The target is a PilZ domain-containing protein from Alphaproteobacteria, possibly a single domain of it.

Target sequence: MDERRTAIRMKVLKTGRIAVSEKAPKIECAVRNLSGSGACLQVHSGTFGIPREFELLLDGGLRHPCKVVWRTESRLGVSFA

Starting antibody Fv, with heavy-chain (H:) and light-chain (L:) residues numbered sequentially along each chain and target residues left unprefixed: VH: QVQLVQSGAEVKKPGSSVKVSCKASGGSIKNLPISWVRQAPGQGLEWMGWIAGLYGTENYAQKFQGRVIITADESSNTAYMELNSLKSEDTAVYYCAKILTGSDDDDDDDLGLFFYIWGQGTMVTVSS VL: DIVLTQTPLSLPVSLGDQASISCRSSQSLLQGDGDTYLHWYLQKPGQSPKLLIYKVSNRASGVPDRFSGSGSGTDFTLKISRVEAEDLGVYFCSQADLDLKFTFGAGTKLELK

Predicted complex (target, then binder):
Amino acid sequence: MDERRTAIRMKVLKTGRIAVSEKAPKIECAVRNLSGSGACLQVHSGTFGIPREFELLLDGGLRHPCKVVWRTESRLGVSFA
Amino acid sequence: QVQLVQSGAEVKKPGSSVKVSCKASGGSIKNLPISWVRQAPGQGLEWMGWIAGLYGTENYAQKFQGRVIITADESSNTAYMELNSLKSEDTAVYYCAKILTGSDDDDDDDLGLFFYIWGQGTMVTVSS
Amino acid sequence: DIVLTQTPLSLPVSLGDQASISCRSSQSLLQGDGDTYLHWYLQKPGQSPKLLIYKVSNRASGVPDRFSGSGSGTDFTLKISRVEAEDLGVYFCSQADLDLKFTFGAGTKLELK
Repeated sequence: MDERRTAIRMKVLKTGRIAVSEKAPKIECAVRNLSGSGACLQVHSGTFGIPREFELLLDGGLRHPCKVVWRTESRLGVSFA
Repeated sequence: QVQLVQSGAEVKKPGSSVKVSCKASGGSIKNLPISWVRQAPGQGLEWMGWIAGLYGTENYAQKFQGRVIITADESSNTAYMELNSLKSEDTAVYYCAKILTGSDDDDDDDLGLFFYIWGQGTMVTVSS
Repeated sequence: DIVLTQTPLSLPVSLGDQASISCRSSQSLLQGDGDTYLHWYLQKPGQSPKLLIYKVSNRASGVPDRFSGSGSGTDFTLKISRVEAEDLGVYFCSQADLDLKFTFGAGTKLELK
């Protein structure tokens, strides 16, 4: 039997903030699939209006320059530079 | 339930401007990304632009860049589309439409980015 | 810009016929979540457009099961198994790109012979 993974309870692993510019308010998101190369961001207020490029801010002062590689109504798939 | 009610029909001369209103009810315009789409008589749908009040952003189709201004007024709960330097080719029905945006829960029920709620349309006629 | 090409532009039918409408995109509409974001609208005479099918094959609320959508990549089809009078009007396919710019197909007018 090949059980590649237990059904992971895909709770929010951490919260993040989307920074479009230094002046704009940060946008809250849930980071769902974080890796060294990218993430899936859940944006409960909606992805409509978020530009293709931004910084993702994480706890501990971590900052990831991001480029959107796919977009839905509430989610962004991003790659890190 | 969100509803969008547009201002009445207009007759304009070439070179003038028109400002069409789109009043929302059942939701705050700040949280409703509003798009404008026009349809010339007997023709297809043409996207013009949108405003997303929540993030203070807007975007315009290249064809209308520089001639269209899309705004939202939270106090009257109304979005506006202003089209300047009118030509006879701008004769069309102008629609506002609400785009689906995010959810407050953890469900993965993304429906896509499409126009769900439409206003009734505003006929703008440009003639000498 | 993504171009959506619909064929035919006019589709004369008799009531009870099967109808088939094509939409082709200039590039793939597949997103990184594995879904394809191609939507269909129906505009009945004198009315605003109304969502019919979302994400290729999902019927919007209240849409009868005689409507079906299919396709992948760049090639999409809307079918009506038995045309009724209430189905007459213009059908549009639509998409939004990563910059949130929207495009529509030119429309297919379903009309009685």

Every structure and every change in binding described here comes from computation, not experiment.

The first design, H:Y55→N, is predicted to weaken binding greatly. In the starting antibody, this CDR-H2 tyrosine lies against I27, G46, F48, G49 and I50, and hydrogen-bonds to S45 and the G46 backbone. Asparagine manages only a hydrogen bond to the F48 backbone. The pose shifts, and H:W50 and H:T57 lose their hold on G49, which suggests that the large ring helps seat the whole CDR. The starting antibody remains the incumbent, the best design so far.

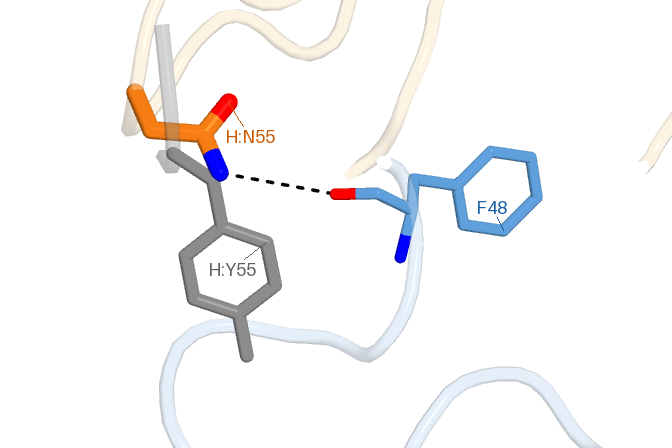
H:Y55→N near F48, with the old binder laid onto the new pose; in the close-ups the old side chain is gray, the new one orange and target residues blue. Here and below, any dashes link polar atoms that lie close in one sampled model; the text counts only contacts that most of the models share.

H:I99→W/H:D106→S, both in CDR-H3, is strongly disfavored by the calculation. H:I99 rests against F48, while H:D106 has no stable partner. The variant cannot be placed on the target with confidence, so there are no new contacts to inspect. Tryptophan may be too bulky beside F48, though the two mutations are not tested apart.

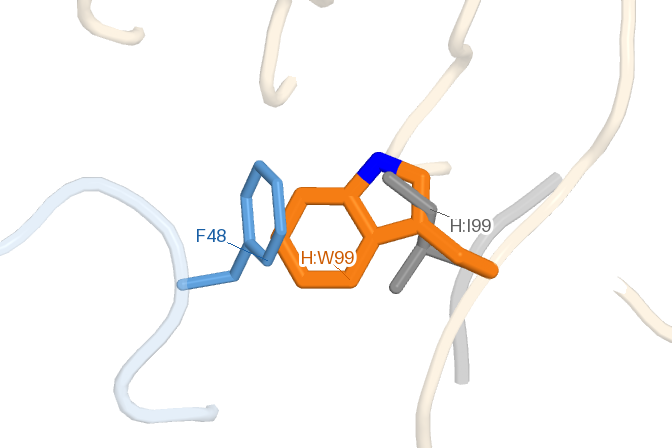
H:I99→W beside F48, with the variant laid onto the earlier design's pose.

H:G56→R/H:D106→P is expected to help. Neither position, in CDR-H2 and CDR-H3 respectively, makes a lasting target contact before or after. Elsewhere, H:Y55 gains a hydrogen bond to the S45 backbone and H:T101 settles against F48, while H:L113 leaves R71 and L:Q31 and L:D33 leave W70. The benefit may be indirect, perhaps a stiffer CDR-H3 or less negative charge, and cannot be assigned to either mutation. This design becomes the incumbent.

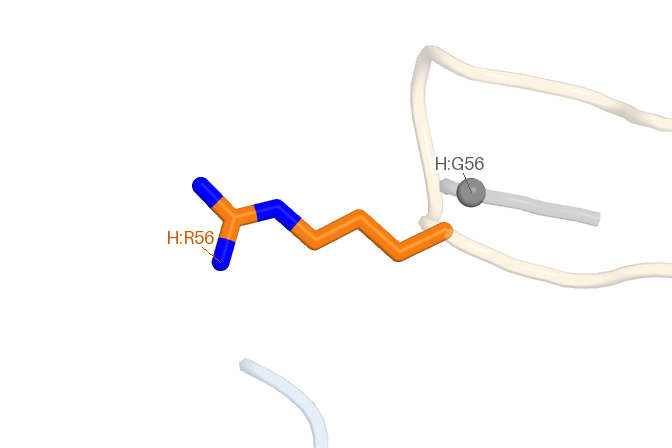
H:G56→R, with no target residue close enough to be drawn.

With H:Y55→S, the antibody is far less likely to bind, by the model. No reliable pose emerges. Serine keeps a hydroxyl group, but it is probably too short to bond with S45 and G46 as tyrosine does, and it has no ring to cover the surface from I27 to I50.

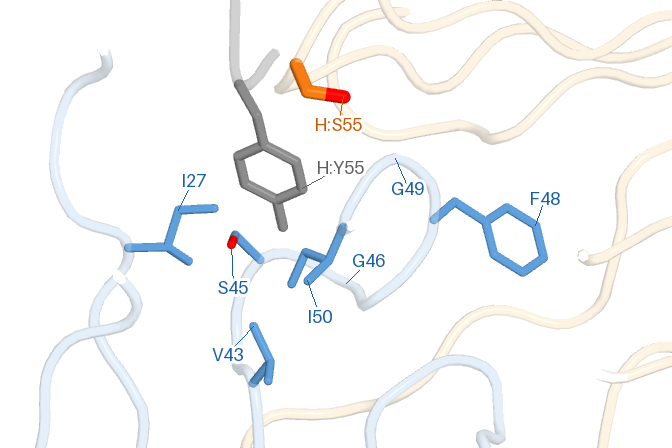
H:Y55→S among I27, V43, S45, G46, F48, G49 and I50.

H:P33→I/L:D99→N is inferior by the score. In CDR-H1, isoleucine touches F48 just as proline does. In CDR-L3, asparagine stays next to R52 but, being neutral, gives up the aspartate's salt bridge. That loss is a plausible cause, although removing proline could also loosen CDR-H1. New contacts from H:D109 to E73 and S74 do not make up the difference.

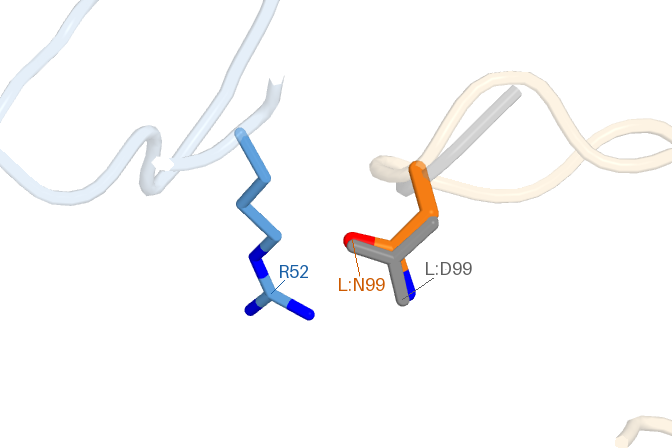
L:D99→N next to R52.

The calculation heavily disfavors H:Y55→D. The tyrosine's packing and hydrogen bonds give way to a complex with no dependable pose. A short, charged side chain seems ill suited to a site lined by isoleucines, phenylalanine and glycines, where it would have to shed water with little in return.

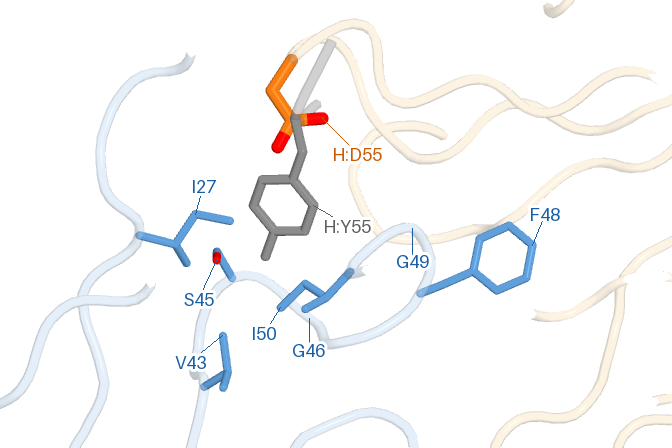
H:Y55→D with I27, V43, S45, G46, F48, G49 and I50 around it.

H:T57→R/L:L100→E is expected to hurt. The CDR-H2 arginine keeps the threonine's hydrogen bond to the G49 backbone and packs against P51 instead of G49. The CDR-L3 glutamate retains the leucine's contacts with F48 and R71, adding a salt bridge to R71 and a hydrogen bond to the G49 backbone. These apparent gains do not explain the result. One possibility is that burying charge beside F48 costs more than the new bonds repay.

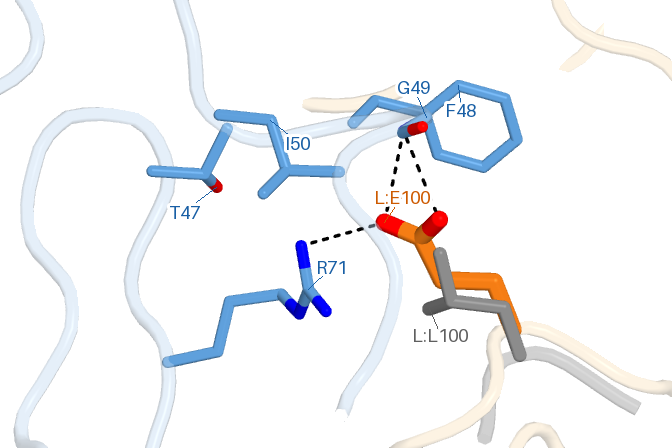
L:L100→E near T47, F48, G49, I50 and R71.

L:G32→P is predicted to strengthen binding. The CDR-L1 glycine only grazes W70, on a target strand, whereas proline lies against it. Across the interface, H:D109 gains a backbone-to-backbone hydrogen bond with E73 and packs against S74. Proline offers a nonpolar ring and restricts a flexible backbone, and either property could contribute. The mutation is carried forward in the new incumbent.

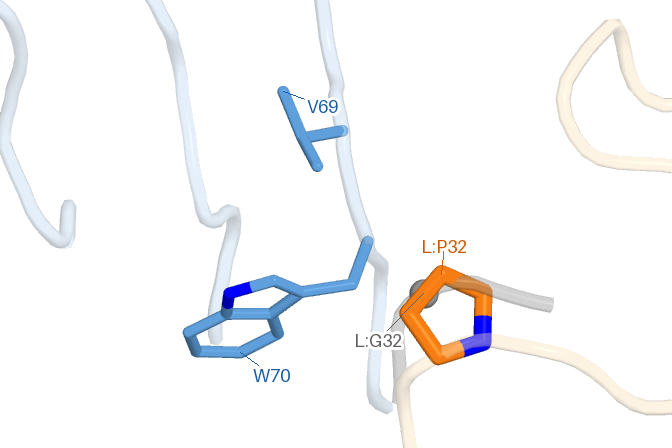
L:G32→P beside V69 and W70.

H:S103→R leaves predicted binding about the same. This CDR-H3 serine is at the very edge of contact with E73, and arginine finds no lasting partner despite having the opposite charge to that glutamate. A close approach between the like charges of H:D109 and E73 disappears, without evident benefit. The incumbent stays.

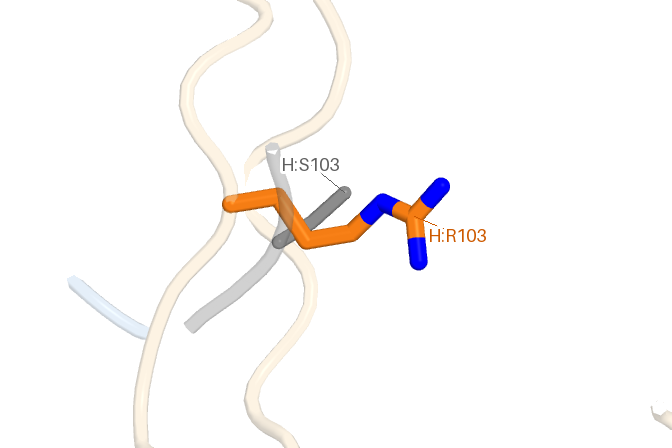
H:S103→R, with the old binder laid onto the new pose and no target residue near enough to show.

By the score, H:T101→F is far inferior. The CDR-H3 threonine sits against F48, and phenylalanine reaches both F48 and E73. Meanwhile H:D109 picks up T72, and L:P32 slides from W70 to V69. Nothing in these contacts accounts for so large a drop, but the ring may crowd a space that suits a small side chain.

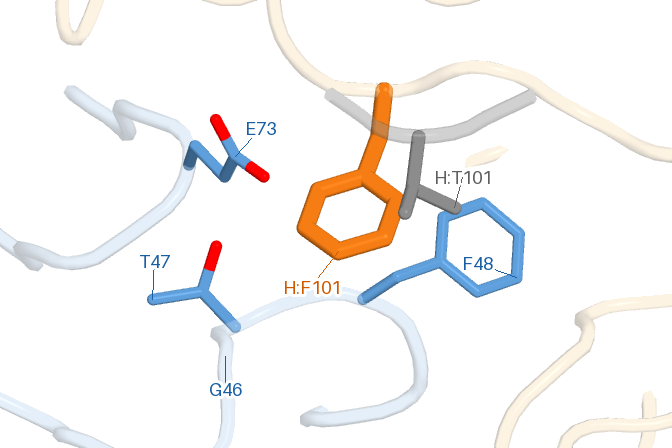
H:T101→F near G46, T47, F48 and E73.

H:A52→P/L:L100→S makes binding much less likely, by the model. In the incumbent, the CDR-H2 alanine touches F48, and the CDR-L3 leucine touches both F48 and R71. The variant has no trustworthy pose. Proline could distort CDR-H2 and serine could leave a gap next to F48, and either or both may be responsible.

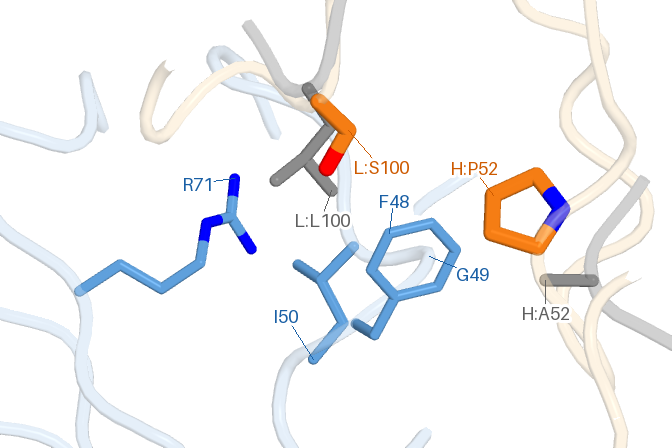
L:L100→S and H:A52→P near F48, G49, I50 and R71, with the variant laid onto the earlier design's pose.

H:A52→L/L:D33→N is favored by the calculation. Leucine keeps the alanine's contact with F48 and offers it more nonpolar surface. In CDR-L1, the aspartate only brushes R71 and T72, while asparagine packs against W70 and hydrogen-bonds to the R71 backbone. Unlike a carboxylate, its amide can donate a hydrogen bond, which may suit this strand. H:Y55 also closes in on S45, and L:P32 moves from W70 to V69. Both mutations enter the incumbent, their separate shares unknown.

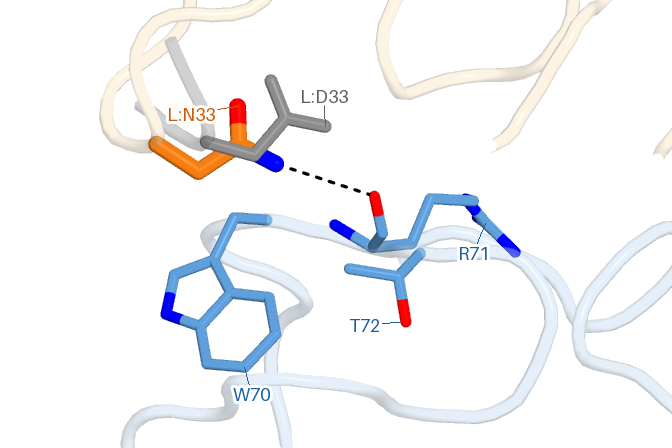
L:D33→N beside W70, R71 and T72.

The calculation is essentially indifferent to H:S103→G. The serine's marginal contact with E73 vanishes, and L:D99 packs a little more against R52. Since arginine and glycine are both tolerated, this side chain appears to contribute little. Serine is retained.

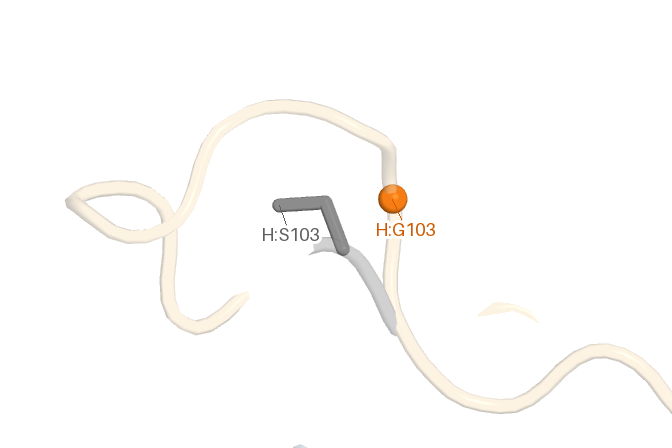
H:S103→G, with no target residue within drawing range.

H:R56→E/H:D110→F is expected neither to help nor to hurt. In the current incumbent, H:R56 has come to lie along A24 and P25, hydrogen-bonding to the K23 backbone; glutamate keeps only the P25 contact. H:D110 in CDR-H3 scarcely reaches E73, and the same holds for phenylalanine. H:D109 loses its backbone bond with E73 and its packing against S74. Unless the mutations offset each other, these contacts seem dispensable. Neither mutation is kept.

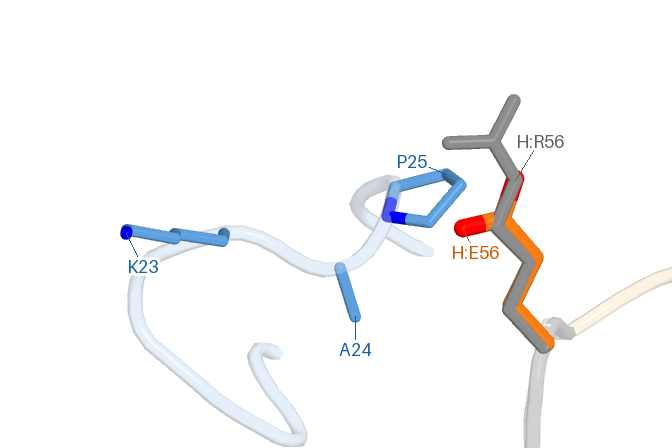
H:R56→E near K23, A24 and P25.

H:G102→N/L:L100→K is predicted to weaken binding. The CDR-H3 asparagine packs against E73, which glycine hardly reaches. Lysine, however, loses the leucine's packing with F48 and R71 and puts a positive charge close to that arginine. L:P32, L:N33 and L:L98 also lose contacts with V69, W70 and R52, respectively. Repulsion is a reasonable suspect, but the design carrying glutamate here also falls short, so losing the nonpolar side chain may be the common problem. Each test of this position includes a second mutation, which leaves that reading tentative.

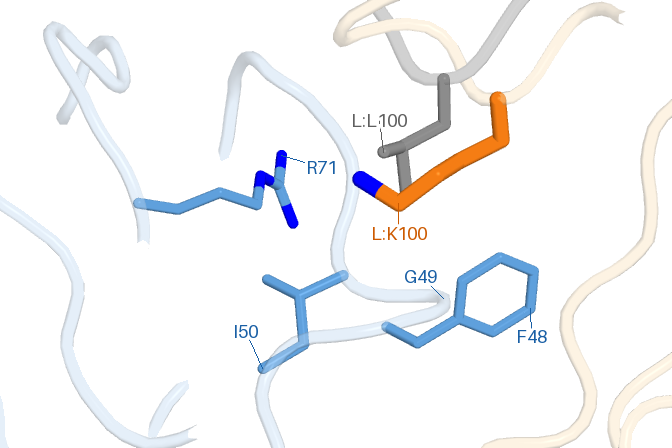
L:L100→K near F48, G49, I50 and R71.

H:Y55→L/L:D99→W is expected to hurt badly. Leucine touches only I27 and G49 and makes none of the tyrosine's hydrogen bonds. Tryptophan lies against R52 in place of the salt bridge. Contacts from H:R56 to P25, L:P32 to V69 and L:N33 to W70 also go, while L:L98 gains one with R71. The blame cannot be divided, but the result fits the other H:Y55 replacements, none of which combines an aromatic ring with a polar tip.

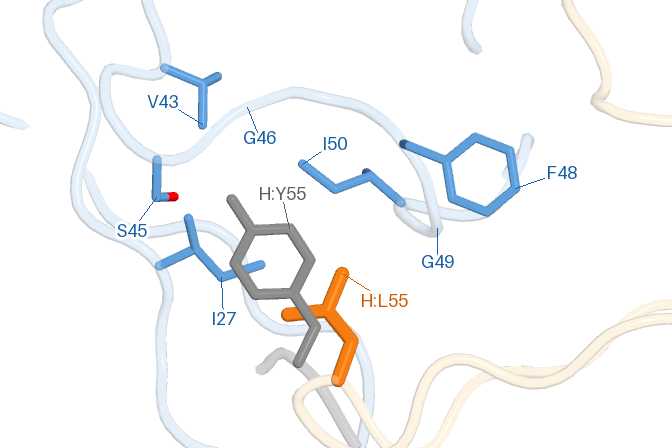
H:Y55→L among I27, V43, S45, G46, F48, G49 and I50.

The model rates H:L52→T/H:I99→L as less likely to bind. Both positions touch F48 before and after, and the light chain even adds contacts, from L:Q31 to the R71 backbone, L:P32 to W70 and L:D99 to R52. The cause is therefore not evident from the contacts. A smaller, more polar threonine or a differently branched leucine may fit the phenylalanine less snugly.

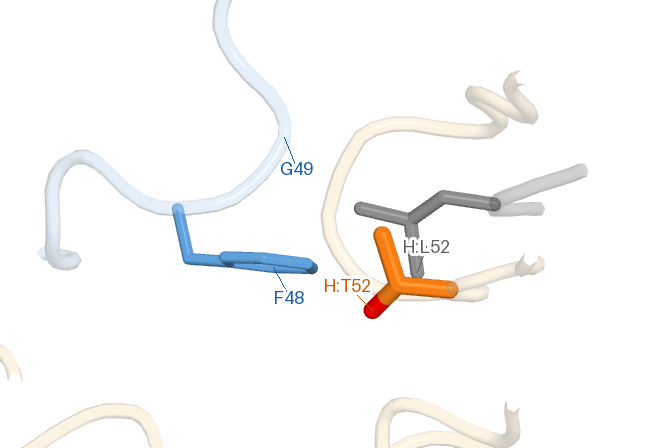
H:L52→T beside F48 and G49.

H:L111→I comes out about level by the score. Either isomer lets this CDR-H3 position lie across R71, T72 and E73, and the only other change is added packing of L:D99 against R52. The exact branching seems to matter little here, and the incumbent keeps its leucine.

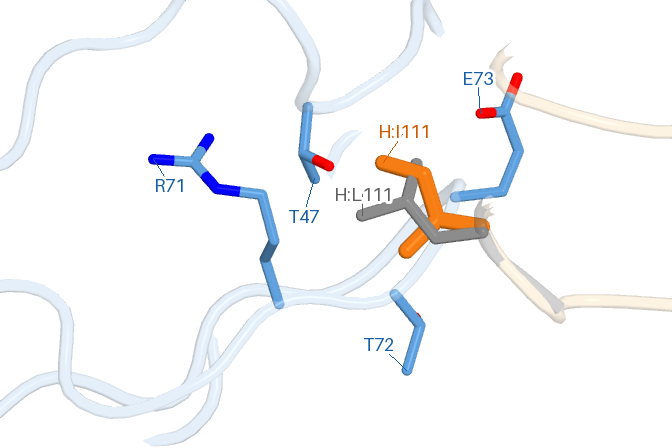
H:L111→I near T47, R71, T72 and E73.

The best design overall carries H:A52→L/H:G56→R/H:D106→P/L:G32→P/L:D33→N. It is predicted to bind far better than the starting antibody, with a confidently modelled interface.

Final sequence: VH: QVQLVQSGAEVKKPGSSVKVSCKASGGSIKNLPISWVRQAPGQGLEWMGWILGLYRTENYAQKFQGRVIITADESSNTAYMELNSLKSEDTAVYYCAKILTGSDDPDDDDLGLFFYIWGQGTMVTVSS VL: DIVLTQTPLSLPVSLGDQASISCRSSQSLLQPNGDTYLHWYLQKPGQSPKLLIYKVSNRASGVPDRFSGSGSGTDFTLKISRVEAEDLGVYFCSQADLDLKFTFGAGTKLELK

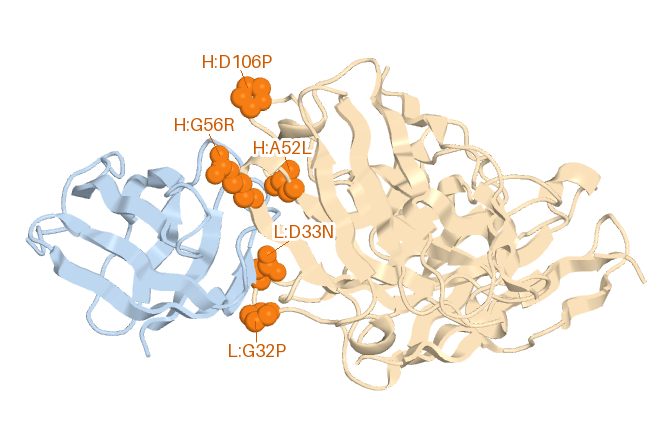
The whole final complex, with the target in pale blue, the binder in pale orange and the side chains that differ from the start as orange spheres.

The predictions favor a binder that grips the target loop from S45 to I50. The clearest preference is for tyrosine at H:55, with its ring packed against the loop and I27 and its hydroxyl available to S45 and G46. Around F48, they favor a close, largely nonpolar enclosure, built here from H:P33, H:W50, H:L52, H:I99, H:T101, H:L113 and L:L100, with H:T57 bonding to the neighboring G49 backbone.

Along the strand from V69 to R71, the favored arrangement pairs packing with backbone hydrogen bonds, through proline at L:32, a neutral amide at L:33 and leucine at L:98. An acidic L:99 appears to suit R52. On the adjoining turn, either leucine or isoleucine serves at H:111, while H:D109 hydrogen-bonds to T72 and S74 and forms a salt bridge with R75. H:103 tolerates very different side chains, and H:56 and H:110 may do so too.

The calculations argue most firmly against replacing H:Y55 with a small polar or charged residue and against placing phenylalanine at H:101. With less certainty, because the mutations come in pairs, they also disfavor leucine at H:55, tryptophan at H:99, proline or threonine at H:52, a polar or charged L:100, and loss of the charge at L:99. Near F48, what they appear to reward is a side chain of the right size and shape, and extra contacts alone do not improve predicted binding.